Minibinder mutations against Methanocaldococcus jannaschii uncharacterized protein MJ0038

Target sequence: MVRGQYKKGNDERMRFPKKNKPQKFENYAWVLDYLPYGYPDKPDEPIVQGLGEYQFLLMEMIPKPNVDIELGERVYIGKGKRDKIDHVRRMIKYEQLTPTAKSELLYVVMEAVKIQEDRFVRFFNECPPITTRLHTLELLPEIKKKYMWKIIEEREAKKFESFKDFEERIGKNPVRIIAKRIEKELSDDKKDKYYLFVKWKKGIILNEDNMTFYLKE

Starting binder: MEELNDVIEEIMQELGIPTDDSELYIYQRIQEYLEQVAEGDSVSISREELAELVQEFYEEYIAEENQ

Computed backbone of the complex, before any changes:
Amino acid sequence: MVRGQYKKGNDERMRFPKKNKPQKFENYAWVLDYLPYGYPDKPDEPIVQGLGEYQFLLMEMIPKPNVDIELGERVYIGKGKRDKIDHVRRMIKYEQLTPTAKSELLYVVMEAVKIQEDRFVRFFNECPPITTRLHTLELLPEIKKKYMWKIIEEREAKKFESFKDFEERIGKNPVRIIAKRIEKELSDDKKDKYYLFVKWKKGIILNEDNMTFYLKE
Amino acid sequence: MEELNDVIEEIMQELGIPTDDSELYIYQRIQEYLEQVAEGDSVSISREELAELVQEFYEEYIAEENQ
């Protein structure tokens, strides 16, 4: 029962407004592995393991018959007509990825990050401190206090306009930095306290009656 | 600690809801909802309330698929 968003009508059913909100759904996925004969221990229909472009969900998908599937390609999985994917079968965990999928993961994440330049440039321009002694930037690989201050000073002087602008001014590859953090968040055993990009990996705290979900940085 | 998608899958199984495209839809709608109602960076919800959301968003999914 949802109480906080709206007052219930006479029928006491929960209502959730959905039409006027921007969707951040996975409309595209990137192919991590293609198993045309299914899993080895369960030979079956063709299977595709994929990475969602926006939330970085890991998915098992069923391709359409008689289509060519290539590792690293981008496929449509949104509503309406799909060219290559028949349906998403289920979400999967990192441990369920094949060795091939795990080896492709960083490359695929880098490609997904590249086509979302505005999103991740905005992240570098706007990401906040987490505590008085820890900044969001420090959670990124290769970014310690020295580079954190360099990024902050540079963005205050002039906002980064692109990945290329960031790399020229900072001297580090922003796509690789972001992608390596995403890969770490996907692969970790829920040891991380903070999830910057793979927010579905945030855990819940269960008690007898309630669960607490951690949704934001 | 459990992941939200694991709990949603358990509830879907209990309700007899198939996990095909509907699971992705239900998960993303629940995540969107929780972000809207969160105070700060977390939200507390009962398993019963989560099950109501799963059922509601499945019905929504079916209604949209039949359009």
């Amino acid at each position: 029962m949802v109480r906080g968003q709206y007052k219930k009508g006479n029928d006491e059913r929960m209502r959730f407004p959905k039409k006027n909100k921007p969707q951040k759904f996975e409309n595209y996925a990137w192919v991590l592995d293609y198993l045309p004969y299914g899993y080895p221990d369960k030979p079956d229909e063709p299977i595709v393991q994929g990475l969602g472009e926006y939330q970085f969900l890991l998915m098992e998908m069923i391709p359409k018959p008689n289509v060519d599937i290539e590792l690293g390609e981008r496929v449509y999985i949104g509503k309406g007509k799909r060219d290559k994917i028949d349906h998403v079968r289920r979400m999967i965990k990192y441990e369920q990825l094949t060795p091939t999928a795990k080896s492709e993961l960083l490359y695929v994440v880098m490609e997904a990050v590249k086509i979302q330049e505005d999103r991740f440039v905005r992240f570098f321009n706007e990401c906040p401190p987490i505590t008085t002694r820890l900044h969001t930037l420090e959670l990124l690989p290769e970014i310690k206090k020295k580079y954190m201050w360099k990024i902050i000073e540079e963005r205050e002087a002039k906002k980064f306009e692109s990945f290329k602008d960031f790399e020229e001014r900072i001297g580090k590859n922003p796509v690789r930095i972001i992608a390596k953090r995403i890969e770490k968040e996907l692969s970790d055993d829920k040891k991380d306290k903070y999830y910057l990009f793979v927010k579905w990996k945030k855990g819940i705290i269960l008690n007898e009656d309630n669960m607490t979900f951690y949704l934001k940085e | 600690m459990e992941e939200l998608n694991d709990v949603i899958e358990e509830i879907m199984q209990e309700l007899g809801i198939p996990t095909d495209d509907s699971e992705l839809y239900i998960y993303q709608r629940i995540q969107e909802y929780l972000e809207q109602v969160a105070e700060g960076d977390s939200v507390s919800i009962s398993r019963e309330e989560l099950a109501e959301l799963v059922q509601e968003f499945y019905e929504e999914y079916i209604a949209e698929e039949n359009q």

All structures and binding outcomes here were computed predictions, not measurements.

Step 1. With binder Asp20 to Tyr, Arg29 to Asp and Gly40 to Trp, engagement with the target likely faded sharply. Arg29 had rested on target Phe25, close to the like-charged Lys18, while Asp20 and Gly40 had only grazed the target. The variant could not be placed reliably, leaving the cause unclear, and the starting binder remained the parent.

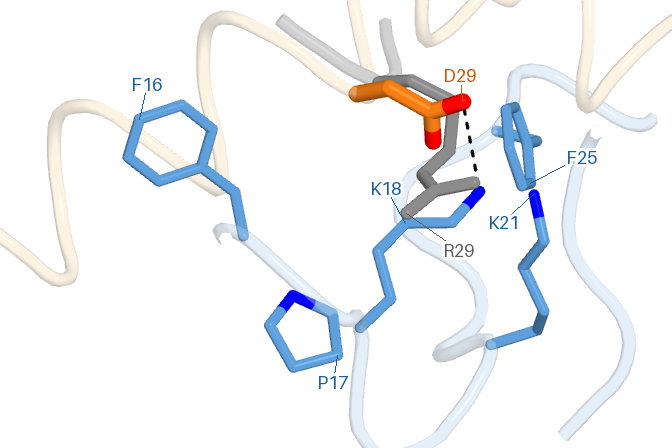
Arg29 to Asp, with the old side chain gray, the new one orange, and target residues including Lys18 and Phe25 blue. Only one of the repeated predictions is pictured each time, with dashes for its possible hydrogen bonds; the text follows the consensus of the predictions, so the two can differ.

Step 2. For the Val43 to Trp variant, binding probably improved. Val43, in the binder's strand, had made backbone and packing contacts with target Phe213. In a shifted pose, tryptophan lay against target Lys202 and formed backbone hydrogen bonds with Gly203 and Ile205, suggesting that the larger ring favored another strand pairing. This became the parent.

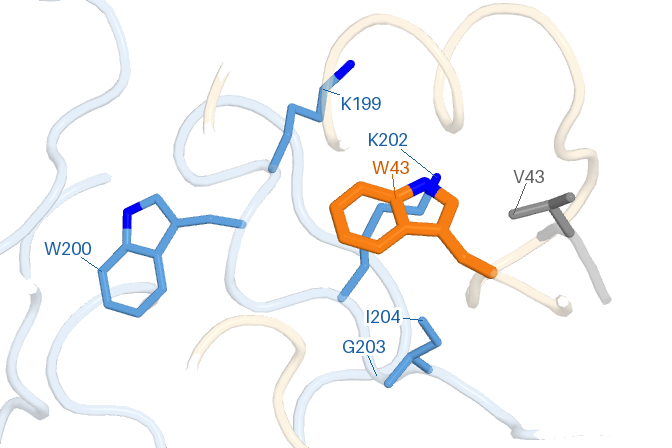
Val43 to Trp near target Lys202 and Gly203, with the old binder overlaid on the new pose.

Step 3. When Thr19 to Pro and Ser44 to Thr were modeled, the complex's stability was essentially unaffected. Binder loop position 19 still only brushed target Arg89, while strand position 44 traded a hydrogen bond to target Asn207 for simple contact. Neither mutation was kept.

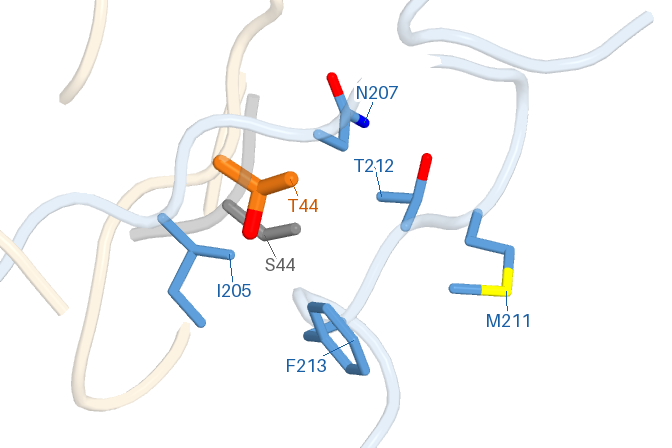
Ser44 to Thr near target Asn207 and Thr212.

Step 4. Adding Asp20 to Gln and Gln31 to Tyr was predicted to leave binding about the same. Gln20 reached target His87, and Tyr31 in the second helix met target Leu57 and Trp200. Binder Tyr27 lost those same hydrophobic partners, so one ring may simply have replaced another. The parent stayed.

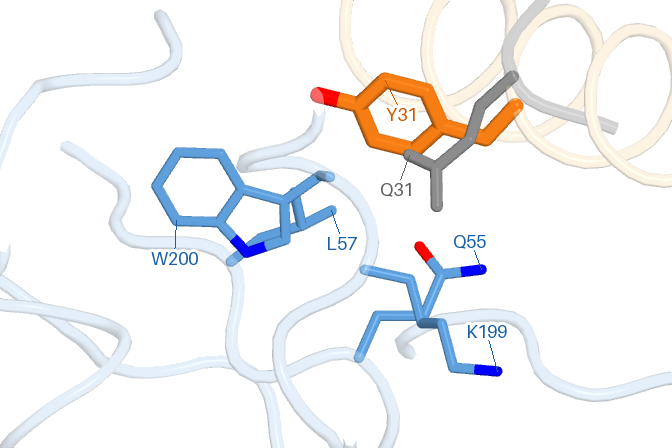
Gln31 to Tyr near target Leu57 and Trp200.

Step 5. The predicted outcome for Glu3 to Thr, Ser42 to Tyr and Trp43 to Val, against the parent, was a loss. The pose shifted, with Val43 pairing with target Phe213 and Tyr42 touching target Thr212 and Tyr214. Thr3 met target Lys201 but lacked glutamate's salt bridge to Lys190. The new contacts apparently did not repay those lost, and the set was dropped.

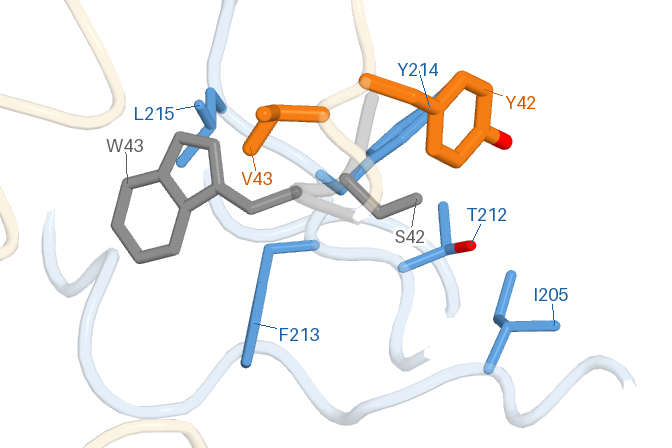
Trp43 to Val and Ser42 to Tyr near target Thr212, Phe213 and Tyr214, with the old binder overlaid.

Step 6. With Trp43 to Val and Phe57 to Tyr, engagement likely faded. Tyr57 in the third helix gained contact with target Phe16, but the binder's strand again left target Gly203 and Ile205 for Phe213. The reversion shared with step 5 was a plausible cause, though not isolated here. The parent stayed.

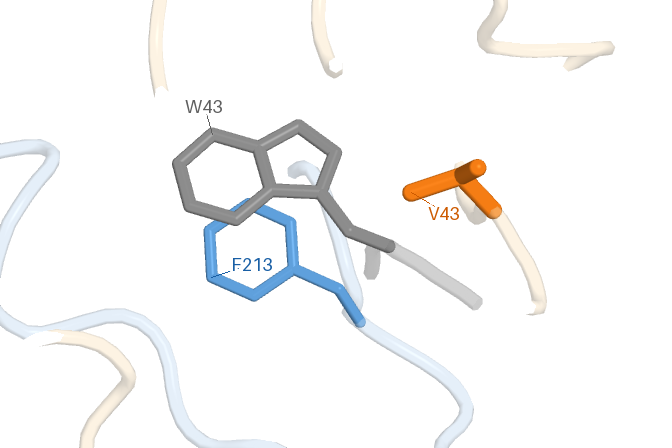
Trp43 to Val beside target Phe213, with the old binder overlaid.

Step 7. For Glu23 to Asp, Trp43 to Met and Leu53 to Trp, binding probably deteriorated greatly. As the pose shifted, Met43 paired with the backbone of target Phe213. Binder position 23 moved from target Met91 to Arg90, and position 53 from target Phe16 to Met14. Hydrophobic contacts with target Leu57 and Met59 were also lost, suggesting a poorly seated second helix. All three were discarded.

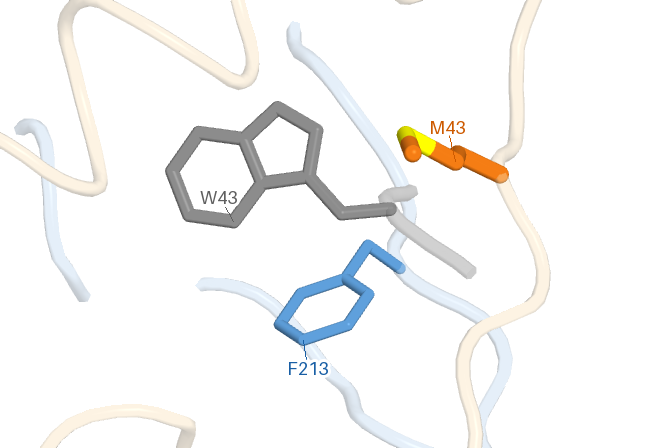
Trp43 to Met beside target Phe213, with the old binder overlaid.

Step 8. When Glu56 to Phe was modeled, the complex was slightly destabilized. The new ring in the third helix leaned on target Phe16, which glutamate had hardly reached. However, binder Glu64 lost its salt bridge to target Lys79, perhaps offsetting the added aromatic contact. The parent stayed.

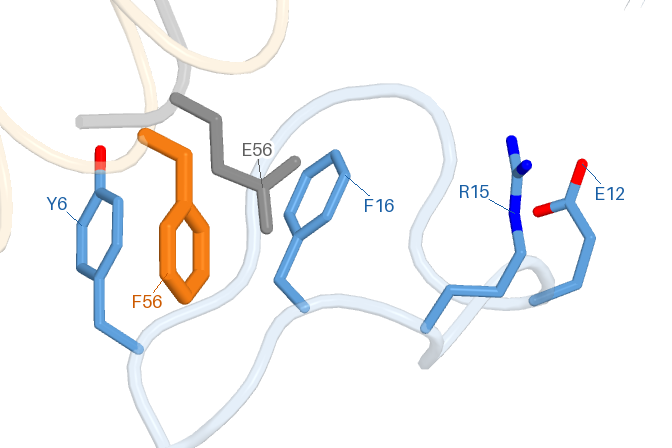
Glu56 to Phe near target Arg15 and Phe16.

Step 9. Adding Gln36 to Asp, Phe57 to Trp and Ala63 to Trp was predicted to weaken binding. Asp36 formed a salt bridge with target Lys21, Trp57 met target Phe16 and Pro17, and Trp63 found no steady partner. The pose shifted and binder Tyr27 lost target Leu57, so local gains may have cost fit elsewhere. None was kept.

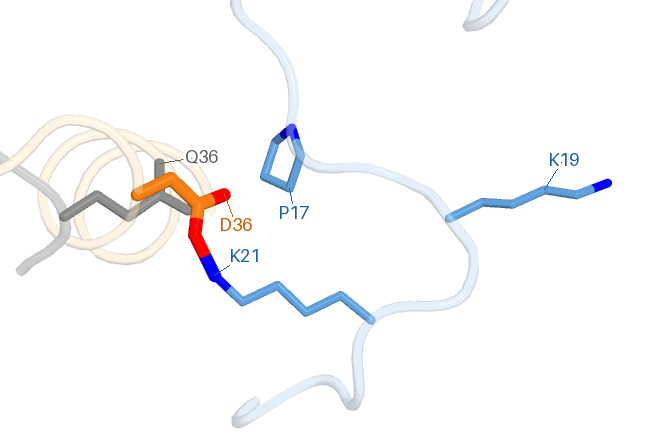
Gln36 to Asp near target Lys19 and Lys21.

Step 10. Against the parent, the predicted outcome for Glu2 to Met and Asp41 to Gly was a wash. Met2 kept the backbone hydrogen bond to target Ile204, a bond needing no particular side chain. Gly41 gave up aspartate's contact with target Lys193, and the pose shifted, trading other contacts. The parent stayed.

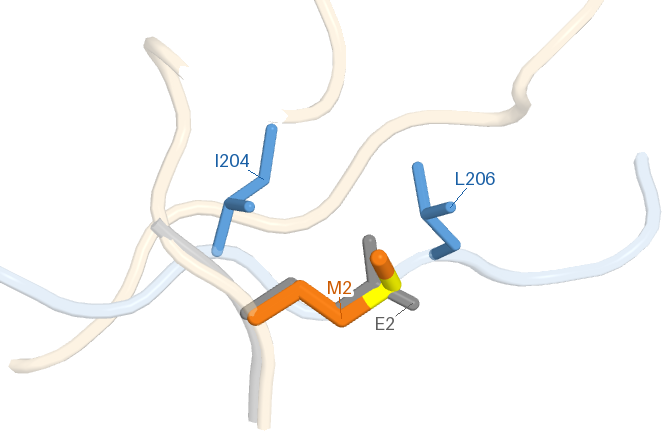
Glu2 to Met near target Ile204 and Leu206.

Step 11. With Gln28 to Lys and Glu32 to Asp, engagement likely faded sharply. Gln28 in the second helix had touched target Phe25, Glu26 and Leu57 and hydrogen-bonded to the Glu26 backbone, whereas binder Glu32 was peripheral. Losing glutamine's snug polar fit seemed the likelier cause, but no dependable pose emerged. Both were dropped.

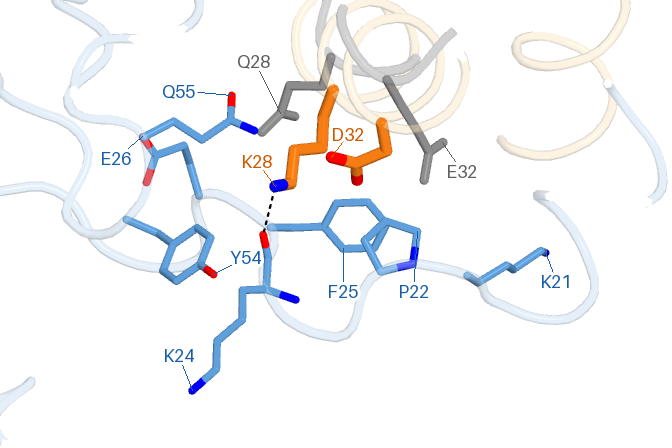
Gln28 to Lys and Glu32 to Asp near target Lys21, Phe25 and Glu26.

Step 12. For Val37 to Thr and Ser42 to Tyr, binding probably improved slightly. Ser42 had touched target Gly203, while the larger tyrosine lay against Ile205, and binder Trp43 gained target Ile204. Position 37 made no steady contact either way. Added hydrophobic contact may have outweighed salt bridges lost elsewhere, and both mutations entered the parent.

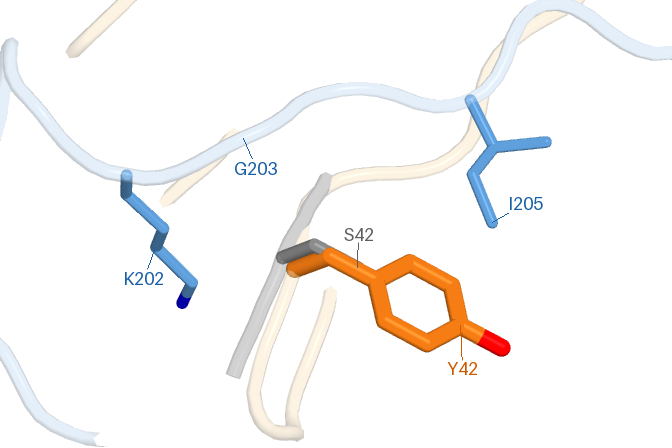
Ser42 to Tyr near target Gly203 and Ile205.

Step 13. When Thr19 to Ala, Tyr27 to Phe and Trp43 to Val were modeled, the complex was destabilized. Ala19 stayed marginal, and Phe27 kept tyrosine's contacts with target Leu57, Met91 and Trp200. The strand's return to target Phe213 was the clearest change and possibly the costly one. The parent stayed.

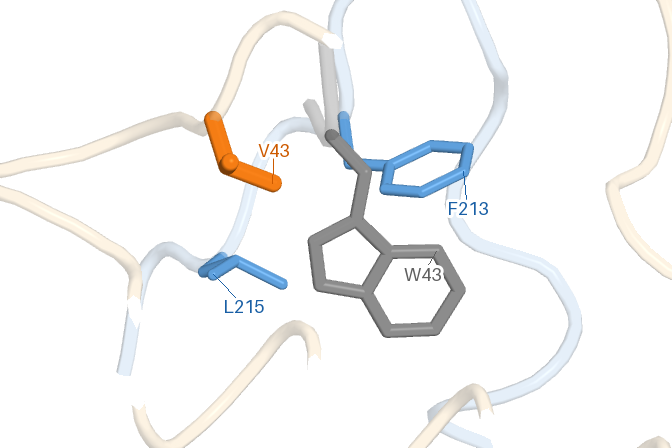
Trp43 to Val near target Phe213 and Leu215, with the old binder overlaid.

Step 14. Adding Tyr25 to Glu, Trp43 to Val and Glu56 to Tyr was predicted to make binding far weaker. Tyr25 had rested on target Phe25 and Trp43 on target Lys202 and Ile204, while Glu56 had no steady partner. Removing both rings may have been too much, though the variant gave no trustworthy pose. It was discarded.

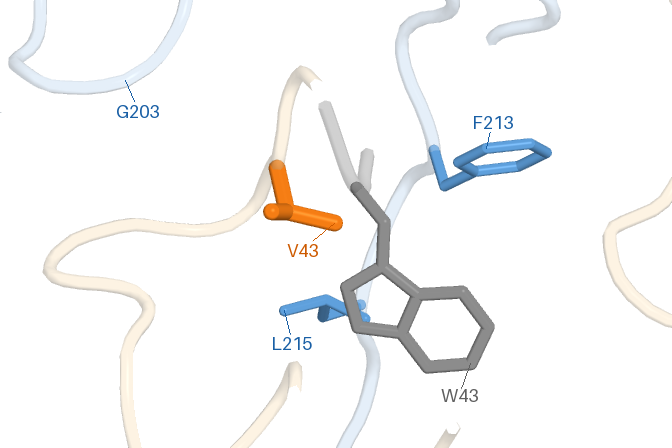
Trp43 to Val near target Gly203, Phe213 and Leu215, with the old binder overlaid.

Step 15. The predicted outcome for Glu3 to Thr, Trp43 to Val and Ser44 to Thr, against the parent, was a gain. Thr3 met target Lys201, giving up a salt bridge to Lys93. The pose shifted to pair Val43 with target Phe213, and position 44 left target Asn207 to touch Asn210 and hydrogen-bond with Thr212. Only Thr37 and Thr44 distinguished this design from the step 5 variant, suggesting that strand-favoring Thr44 supported this pairing, although it showed no benefit in step 3 beside Trp43. This became the parent.

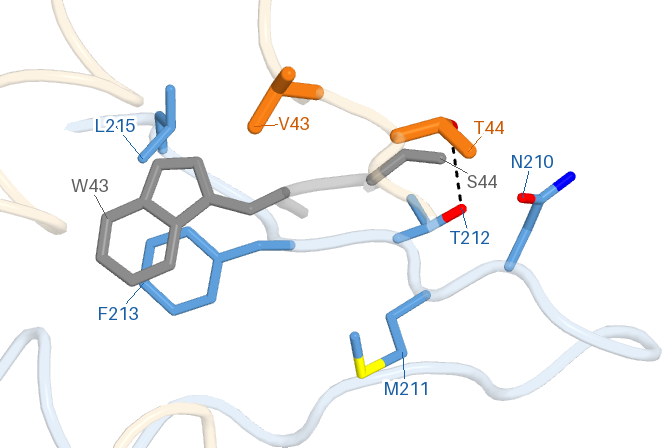
Trp43 to Val and Ser44 to Thr near target Asn210, Thr212 and Phe213, with the old binder overlaid.

Step 16. With Leu24 to Trp and Ser46 to Tyr, engagement likely faded sharply. Leu24 in the second helix had sat against target Met59, while Ser46 had skimmed target Asp209, Asn210 and Met211. Either bulky ring may have crowded the interface, but no reliable pose showed which. Neither was kept.

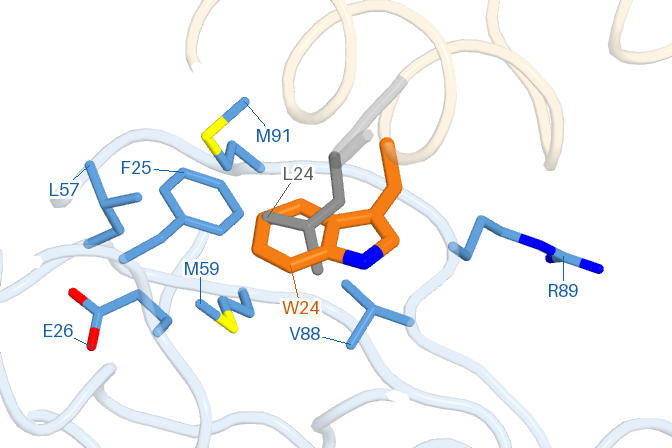
Leu24 to Trp near target Leu57, Met59 and Met91.

Step 17. For Asn5 to Leu, Glu9 to Gln and Tyr27 to Phe, binding probably improved. In the first helix, Leu5 kept target Met91 and added Trp200, plausibly suiting that hydrophobic patch better than asparagine. Gln9 hydrogen-bonded to the backbone of target Met91, which glutamate had only grazed. Phe27 lost target Met91 but held Leu57 and Trp200. No mutation was isolated, and all were kept.

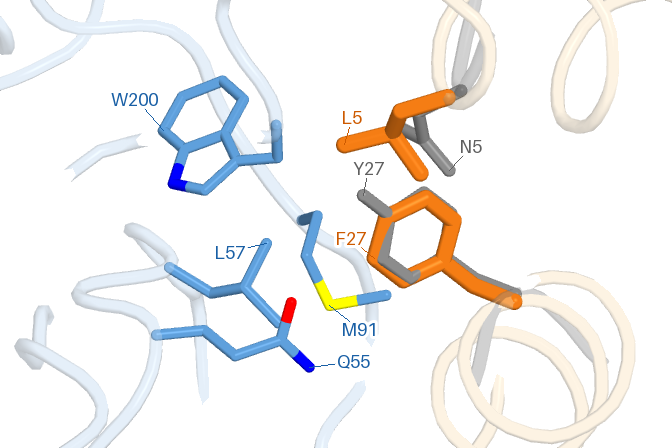
Tyr27 to Phe and Asn5 to Leu near target Leu57, Met91 and Trp200.

The step 17 design was the best overall, with far better predicted binding than the start. It carried Glu3 to Thr, Asn5 to Leu, Glu9 to Gln, Tyr27 to Phe, Val37 to Thr, Ser42 to Tyr and Ser44 to Thr.

Final binder: METLLDVIQEIMQELGIPTDDSELYIFQRIQEYLEQTAEGDYVTISREELAELVQEFYEEYIAEENQ

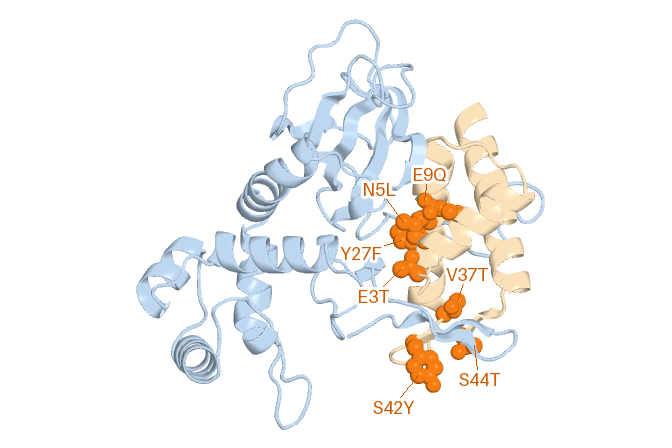
The final complex, with the target pale blue, the binder pale orange and side chains differing from the start as orange spheres.

The predictions favored a binder strand paired along target Met211 to Leu215, with aromatic Tyr42 and beta-branched Val43 and Thr44. Tryptophan at binder position 43 supported another pairing, and replacing it paid off only in the set containing Thr44, so these positions were best judged together.

They also favored hydrophobic side chains at binder positions 5, 24 and 27 over target Leu57, Met91 and Trp200. Around these, binder Gln9, Asp21 and Gln28 hydrogen-bonded to the target backbone, and acidic Asp6, Asp21 and Glu64 met basic target residues. The predictions strongly disfavored sets that enlarged binder positions 24 and 46 or changed the charge at 25, 28 or 29, and no variant with a new aromatic side chain in the third helix improved on its parent.